The starting design is an antibody Fv modelled against TsaE, a tRNA threonylcarbamoyladenosine biosynthesis protein from Bdellovibrionales. All structures and outcomes here are computed predictions, plausible but not checked by experiment.

Target sequence: MSDKKSLFQFEVDQISDYQKIIHAMKAFLSVKTCVLLHGDLAAGKTTFVQEFCRSFAIENVSSPTFSIHQSYKNTQIQIDHFDLYRLENAEDIETSGLWDVFAKDRGLIFIEWPSRIEIQDLPLDWKLFDVQFQVVSGEKRIVTVNLLN

Starting design: VH: EVQLQESGPSLVKPSQTLSLTCSVTGDSVTDNGASWIRKFPGNKLEYMGYINFSGNAHYHPSLKSRISITRDTSKNQHYLQLSSVTTEDTATYYCANNGGAYWGEGTLVTVSA VL: DIVLTQSPATLSVTPGDSVSLSCRASQSVKKVLHWYQQKSHESPRLLIKYASTLESGIPSRFSGSGSGTDFTLSINSVETEDFGMYFCQQFGIKTITFGGGTKLEIK

The two are predicted to dock like this:
């Protein structure tokens, strides 16, 4: 994506450090926002989504690695969380309901393992963030937040 | 309620630059981006280009050498410039949000000597 | 460029008829396709988003189906206000194109 713009970079040593990143990102969210989460297994992607949900008073968030898709809603926000790790082809992606979620008038979509899809096929009316989790040492991460459009 | 309104000249001479303004109310230009579309005689639509959330513009390849789409977020306006116009650029010009739910009323621009 | 081919170019019907309009893409657009209506002297009106989701305020006699390359707009029991042009549009962030349109007219 030639439009990629680096917004923030944070060091994370503990789960509570994610709240600083989330607070910074909230100033840039659109009514329709999609967050692409990059990182190896156990790099902190699902934990980040859990903390993001918590910041909207949504608790008991589970990993969608096996269910593919988890959806959360309250009076303020609709959140859809996908993990594409187990999906292998375009038919799997369509069956997951990913493209149907983009038809909503508002919401926040988190996608783990976004390399399973062609980012250039994403709709132009959703604001796209790219969040990269880099493990520096056993407990340290560097989290880089980019705006893709 | 989101509303868009096009403004600018209705008549432009060949070789000149066509300049149009889209004024947006009920929404921020930084929240949704904006698109420019034109309708030719004969009911054919052409997507001209858009400006995204970051302020980057993307253009139809056939127009890339002579089109510019920009914005002024303080005025909540988008702008279209099309240089070196010919009579083939005669069309009704629309602005719309990138999602396609909201369109301006359109403005007919005639290119004629 | 992704080419969208709409057929038929013109469809003449009597109010009360049910119709289907076709849009075919030169390569897969997944479900990233909108349908618009445009009546004489009006701006385009979004009818169906993402191939099958009815836009708010659009009558339920309109429906959309399809994914990939083959898409259909259906109107169940056409009403007199439905006559006009119908366009499909694909809108991925890399390419945005319209189909050539189908004119729905009174028989």
């Amino acid at each position: 994506m030639s439009d990629k713009k680096s917004l923030f970079q944070f060091e994370v040593d503990q789960i509570s450090d994610y709240q600083k990143i989330i607070h910074a990102m909230k100033a840039f969210l659109s009514v329709k926002t999609c967050v692409l989460l990059h990182g190896d297994l156990a790099a902190g992607k699902t934990t980040f989504v859990q903390e993001f949900c918590r910041s909207f008073a949504i608790e008991n968030v589970s990993s969608p690695t096996f269910s593919i898709h988890q959806s959360y809603k309250n009076t303020q926000i609709q959140i859809d969380h996908f993990d594409l790790y187990r999906l292998e082809n375009a038919e799997d992606i369509e069956t997951s309901g990913l493209w149907d979620v983009f038809a909503k008038d508002r919401g926040l979509i988190f996608i783990e393992w976004p390399s399973r899809i062609e980012i250039q096929d994403l709709p132009l009316d959703w604001k796209l963030f790219d969040v990269q989790f880099q493990v520096v040492s056993g407990e340290k991460r560097i989290v880089t937040v980019n705006l893709l459009n | 309620e989101v509303q868009l309104q096009e403004s600018g000249p209705s008549l432009v001479k060949p070789s000149q630059t066509l300049s149009l303004t889209c004024s947006v109310t009920g929404d921020s230009v930084t929240d949704n981006g904006a698109s420019w579309i034109r309708k030719f005689p004969g009911n054919k639509l052409e997507y001209m280009g858009y400006i995204n959330f970051s302020g980057n513009a993307h253009y139809h390849p056939s127009l890339k050498s002579r089109i510019s789409i920009t914005r002024d977020t303080s005025k909540n306006q988008h702008y279209l410039q099309l240089s070196s116009v010919t009579t083939e650029d005669t069309a009704t010009y629309y602005c719309a949000n990138n999602g396609g739910a909201y369109w301006g009323e359109g403005t007919l621009v005639t290119v004629s000597a | 460029d992704i080419v969208l081919t709409q057929s038929p170019a013109t469809l003449s019907v009597t109010p009360g008829d049910s119709v289907s309009l076709s849009c075919r893409a030169s390569q897969s657009v997944k479900k990233v396709l909108h349908w618009y209506q445009q009546k004489s002297h009006e701006s385009p009106r979004l009818l169906i988003k993402y191939a099958s989701t009815l836009e708010s305020g659009i009558p339920s006699r309109f429906s959309g189906s399809g994914s990939g390359t083959d898409f259909t707009l259906s109107i169940n029991s056409v009403e007199t206000e439905d006559f006009g042009m119908y366009f499909c549009q694909q809108f991925g962030i890399k390419t945005i194109t319209f189909g050539g349109g189908t004119k729905l007219e009174i028989k």

Numbering runs sequentially along each chain and follows no antibody scheme. Antibody residues are marked VH or VL, and unmarked residues belong to the target.

The Fv sits over the target's stretch from Gln120 to Lys127. CDR-L3 makes backbone hydrogen bonds with Gln120, Leu122 and Leu124, while CDR-L1 and CDR-L2 cover Pro123 and the helical residues around Trp99. CDR-H2 reaches Asp3 and Asn149, near the two ends of the target chain, with VH Phe53 lying against Asp125, Trp126 and Lys127. This design is the first lead.

## Round 1

Q: What does VL Ile93Leu, in CDR-L3, do to the starting design?

A: It is predicted to improve binding and becomes the current lead. Leucine keeps the backbone hydrogen bonds to Gln120 and Leu122 and the contact with Leu124. It trades Met1 and Pro123 for Ile119 and closer contact with Leu122. Branching farther from the backbone may suit these hydrophobic neighbours, though the contacts show no obvious net gain.

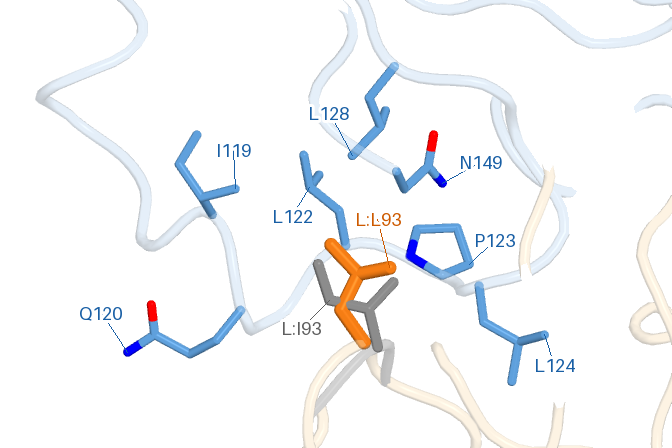
VL Ile93Leu near Ile119, Leu122 and Leu124, with the old side chain gray, the new one orange and target residues blue. These views use one predicted model apiece and draw its polar contacts as dashes; the text counts only contacts that most of the models share.

## Round 2

Q: How does VH Asn56Arg with VL Lys31Ala, in CDR-H2 and CDR-L1, compare with the current lead?

A: It ranks worse and is dropped. VH Arg56 stays against Asp3 and bonds to its backbone, but forms no salt bridge. VL Ala31 still touches Trp99, yet gives up the lysine's salt bridge to Asp100, and VL Ser67 loses its hydrogen bond to Glu94. Removing a positive charge beside an acidic patch is a plausible cost, though neither change is tested alone.

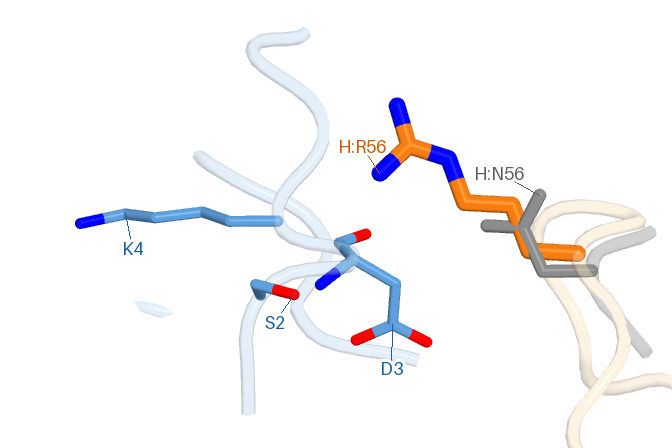
VH Asn56Arg beside Ser2, Asp3 and Lys4.

## Round 3

Q: What follows from VH Phe53Gln in CDR-H2 with VL Phe91Tyr/Ile96Leu in CDR-L3?

A: The combination is predicted to impair binding, so the lead stands. The VH Phe53 ring lies against Asp125, Trp126, Lys127 and Asn149, whereas glutamine only grazes Lys127. VL Tyr91 gains a hydrogen bond to Asp125 but loses the backbone bond to Leu124, which VL Leu96 still contacts. The lost ring surface and backbone bond probably outweigh the new polar contact.

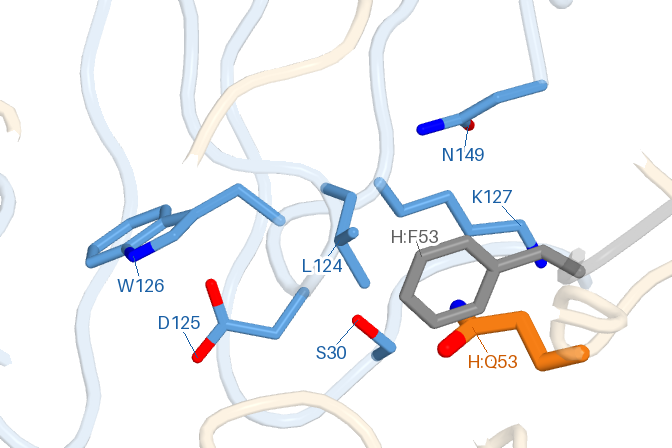
VH Phe53Gln near Asp125, Trp126, Lys127 and Asn149.

## Round 4

Q: How does the complex respond to VH Phe53Pro/Ser54Ala with VL Phe91Asn?

A: These changes are predicted to destabilize it greatly and are discarded. Of the ring's partners, VH Pro53 keeps only Asn149. VH Ala54 touches Leu147 but lacks the serine's backbone bond to Asn149. VL Asn91 leaves Pro123 while keeping the backbone bond to Leu124. The heaviest losses fall in CDR-H2, where proline may also constrain the loop.

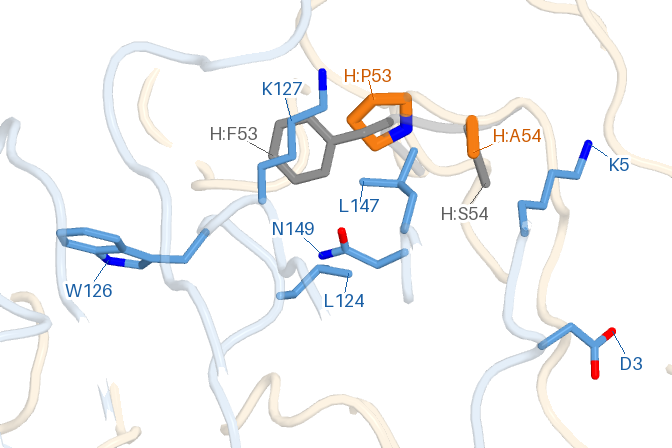
VH Phe53Pro/Ser54Ala near Trp126, Lys127, Leu147 and Asn149.

## Round 5

Q: Where does VL Lys30Asn/Gly92Met, spanning CDR-L1 and CDR-L3, rank?

A: It ranks better, and both changes enter the current lead. VL Asn30 keeps the contact with Trp99 but surrenders the salt bridge to Asp121, which VL Lys94 takes over. VL Met92 rests against Asp121, where glycine offered almost no surface. The pair may work by adding contact while Asp121 retains a charged partner.

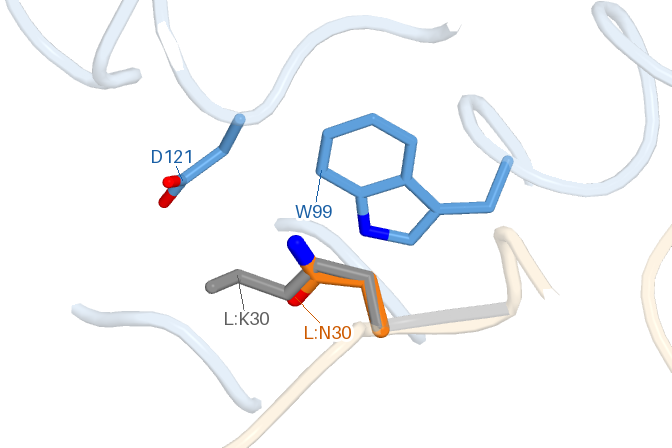
VL Lys30Asn beside Trp99 and Asp121.

## Round 6

Q: What is the effect of VH Phe53Leu/Ser54Thr in CDR-H2?

A: The pair is predicted to be harmful and is not kept. VH Leu53 retains only Lys127, and VH Thr54 contacts Leu147 without the backbone bond to Asn149. VH Asn52 and VH Asn56 also lose hydrogen bonds to Asp3. Hydrophobicity alone seems not to replace a flat ring, although the threonine may share the blame.

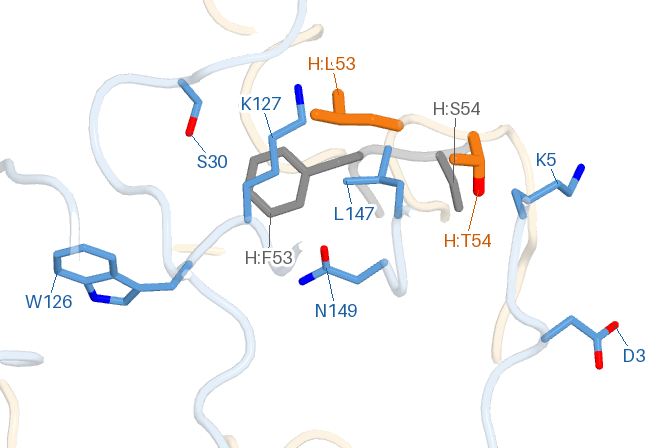
VH Phe53Leu/Ser54Thr near Asp3, Lys127, Leu147 and Asn149.

## Round 7

Q: How does VH Asn98Trp with VL Thr53Trp/Leu93Tyr fare?

A: It ranks far worse and is set aside. The model cannot place this variant reliably, so its contacts are unknown. In the lead, VH Asn98 of CDR-H3 touches Leu124, VL Thr53 of CDR-L2 touches Ala103, and VL Leu93 fits against Leu122 and Leu124. Large rings could crowd any of these sites.

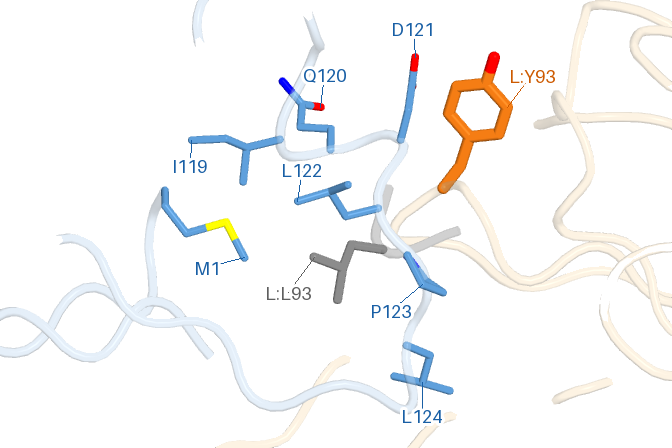
VL Leu93Tyr, laid onto the earlier design's pose, near Gln120, Leu122 and Leu124.

## Round 8

Q: What happens with VH Phe53Lys and VL Met92Tyr?

A: Binding is predicted to be severely impaired, and the lead is unchanged. No trustworthy arrangement of the complex emerges. Lysine would remove the ring at VH 53 and put a positive charge near Lys127, while tyrosine would replace a flexible side chain beside Asp121 with a rigid one. Both explanations are conjecture.

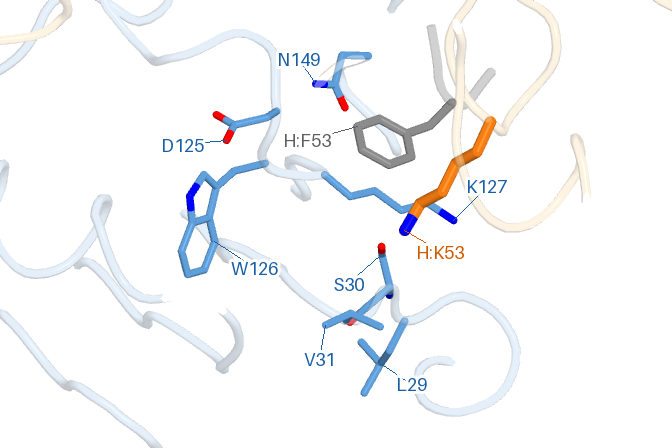
VH Phe53Lys, laid onto the earlier design's pose, near Asp125, Trp126 and Lys127.

## Round 9

Q: What comes of VH Asn52Arg with VL Leu93Glu?

A: This variant is predicted to destabilize the complex and is dropped. VH Arg52 turns a hydrogen bond with Asp3 into a salt bridge and bonds to the Leu148 backbone, but VH His58 loses Asp3. VL Glu93 keeps its backbone bonds and adds a hydrogen bond to Asn149, while losing close contact with Leu122. Placing a charge among leucines may cost more than the new bonds return.

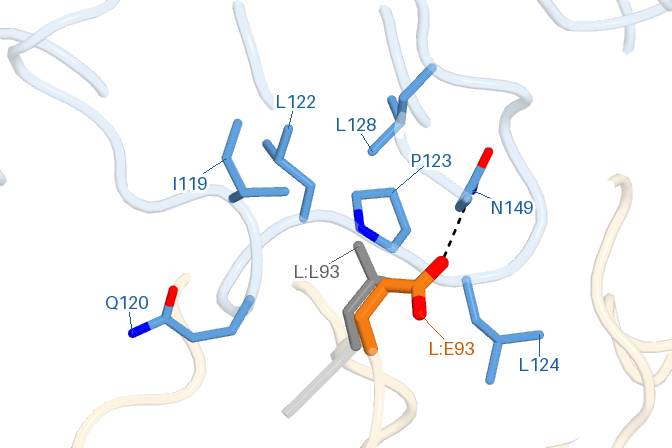
VL Leu93Glu near Leu122, Leu124 and Asn149.

## Round 10

Q: How does VH Gly33Leu in CDR-H1, with VL Phe91Asn/Ile96Val, compare?

A: The set is predicted to be helpful, and all of it passes into the current lead. VH 33 has no steady target contact before or after. VL Asn91 keeps the backbone bond and contact with Leu124 but leaves Pro123, and VL Val96 now only brushes Leu124. VH Ser54 gains contact with Lys5. These contacts do not readily explain the gain. VL Phe91Asn also appears in round 4, which suggests that the CDR-H2 changes drive the loss there.

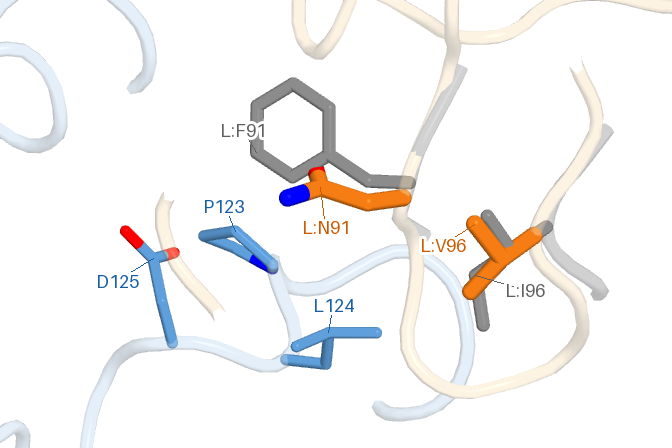
VL Phe91Asn/Ile96Val beside Pro123, Leu124 and Asp125.

## Round 11

Q: What does VH Phe53Ser with VL Leu93Phe do?

A: It is predicted to be very harmful and is discarded. VH Ser53 only skims Ser30 and Lys127, and VH Asn52 loses Asp3 and Asn149. VL Phe93 touches just Gln120, giving up the leucine's hydrophobic partners and its backbone bonds. The serine looks too small for its site and the phenylalanine too bulky, though their effects cannot be separated.

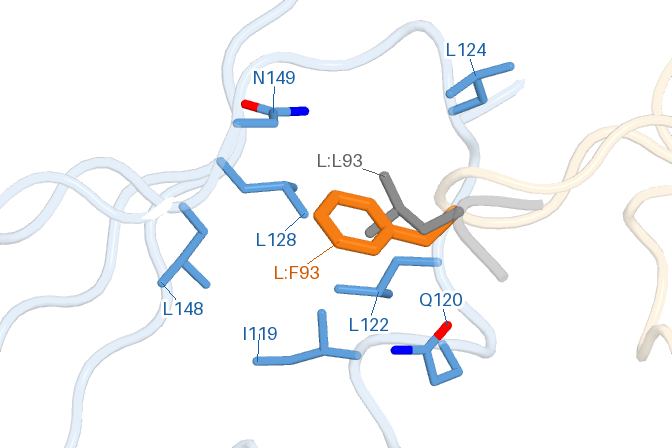
VL Leu93Phe near Ile119, Gln120, Leu122 and Leu124.

## Round 12

Q: Where does VL Lys31Arg/Leu93Ile stand against the current lead?

A: It ranks about the same, so the lead stays. VL Arg31 keeps the Trp99 contact and the Asp100 salt bridge, and adds a bridge to Glu94. VL Ile93 preserves the backbone bonds and exchanges Ile119 for Leu128. Both changes conserve the chemistry of their sites.

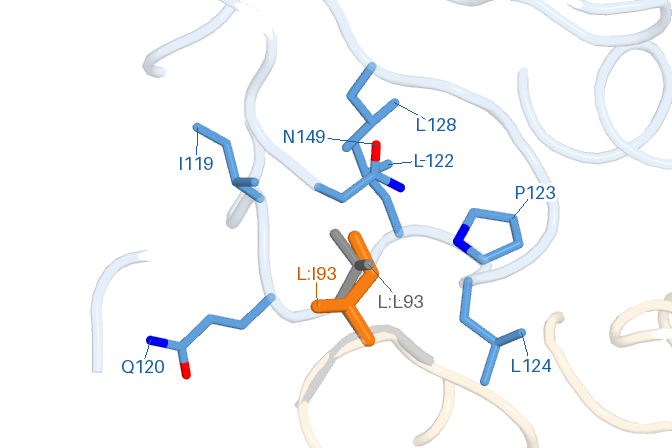
VL Leu93Ile near Ile119, Leu122, Leu124 and Leu128.

## Round 13

Q: What does VL Leu93Ile do by itself?

A: It is predicted to be harmless but no help, and is not adopted. Isoleucine again holds Gln120, Leu122 and Leu124 and reaches Leu128 instead of Ile119. Leucine's advantage in round 1 therefore seems to depend on the surrounding design. Comparison with round 12 also suggests that the extra salt bridge from VL Arg31 adds little.

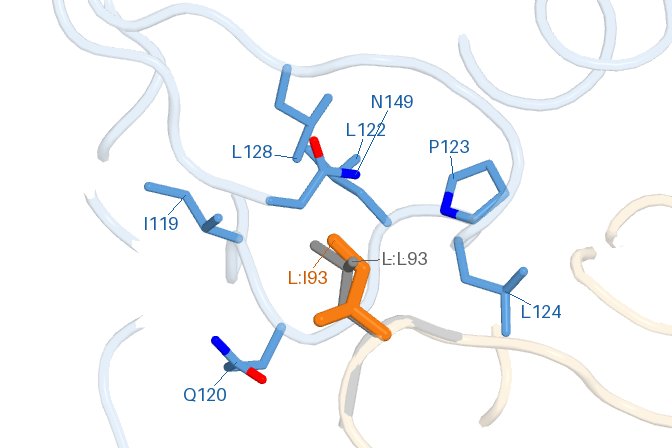
VL Leu93Ile among Gln120, Leu122, Leu124 and Leu128.

## Round 14

Q: How does VL Asn30Gly/Val32Gln, in CDR-L1, fare?

A: Predicted binding is impaired, and the lead remains. VL Gly30 loses Trp99 and only brushes Glu94. VL Gln32 keeps the valine's contact with Pro123 and adds a hydrogen bond to the Asp121 backbone, while VH Ser54 loses Lys5. Uncovering part of the tryptophan and loosening the loop with glycine may outweigh the new bond.

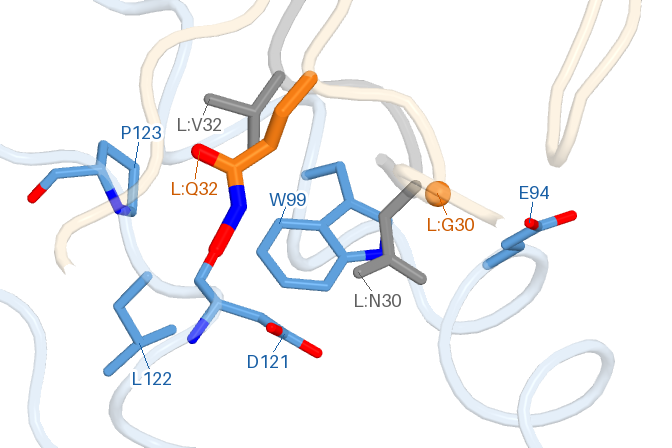
VL Asn30Gly/Val32Gln near Trp99, Asp121 and Pro123.

## What the predictions favor

The best design is the lead from round 10, carrying VH Gly33Leu and VL Lys30Asn/Phe91Asn/Gly92Met/Ile93Leu/Ile96Val. It ranks far better than the start, and its interface is modelled with confidence.

Final design: VH: EVQLQESGPSLVKPSQTLSLTCSVTGDSVTDNLASWIRKFPGNKLEYMGYINFSGNAHYHPSLKSRISITRDTSKNQHYLQLSSVTTEDTATYYCANNGGAYWGEGTLVTVSA VL: DIVLTQSPATLSVTPGDSVSLSCRASQSVNKVLHWYQQKSHESPRLLIKYASTLESGIPSRFSGSGSGTDFTLSINSVETEDFGMYFCQQNMLKTVTFGGGTKLEIK

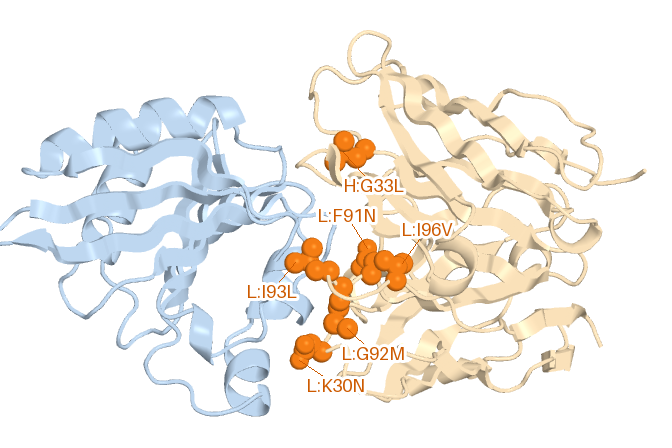
The whole final complex, with the target pale blue, the binder pale orange and side chains that differ from the start as orange spheres.

The predictions favor a CDR-L3 that keeps its backbone bonds to Gln120, Leu122 and Leu124. VL 93 suits a branched aliphatic side chain, leucine or isoleucine, while VL 91 needs no ring. In CDR-H2 they favor phenylalanine at VH 53 against Asp125, Trp126 and Lys127. Every variant replacing it ranks worse, though always alongside other changes. Around it, the best design keeps serine at VH 54 bonded to Asn149, and polar residues at VH 52, 56 and 58 bonded to Asp3.

The target's acidic residues are best met by lysine or arginine at VL 31 for Asp100, and by VL Lys94 for Asp121, with VL Met92 alongside. VL 30 appears to need a side chain that reaches Trp99, but not a charge. The predictions argue against aromatic or acidic residues at VL 93, and against trading close surface contact or backbone bonds for extra polar side-chain contacts.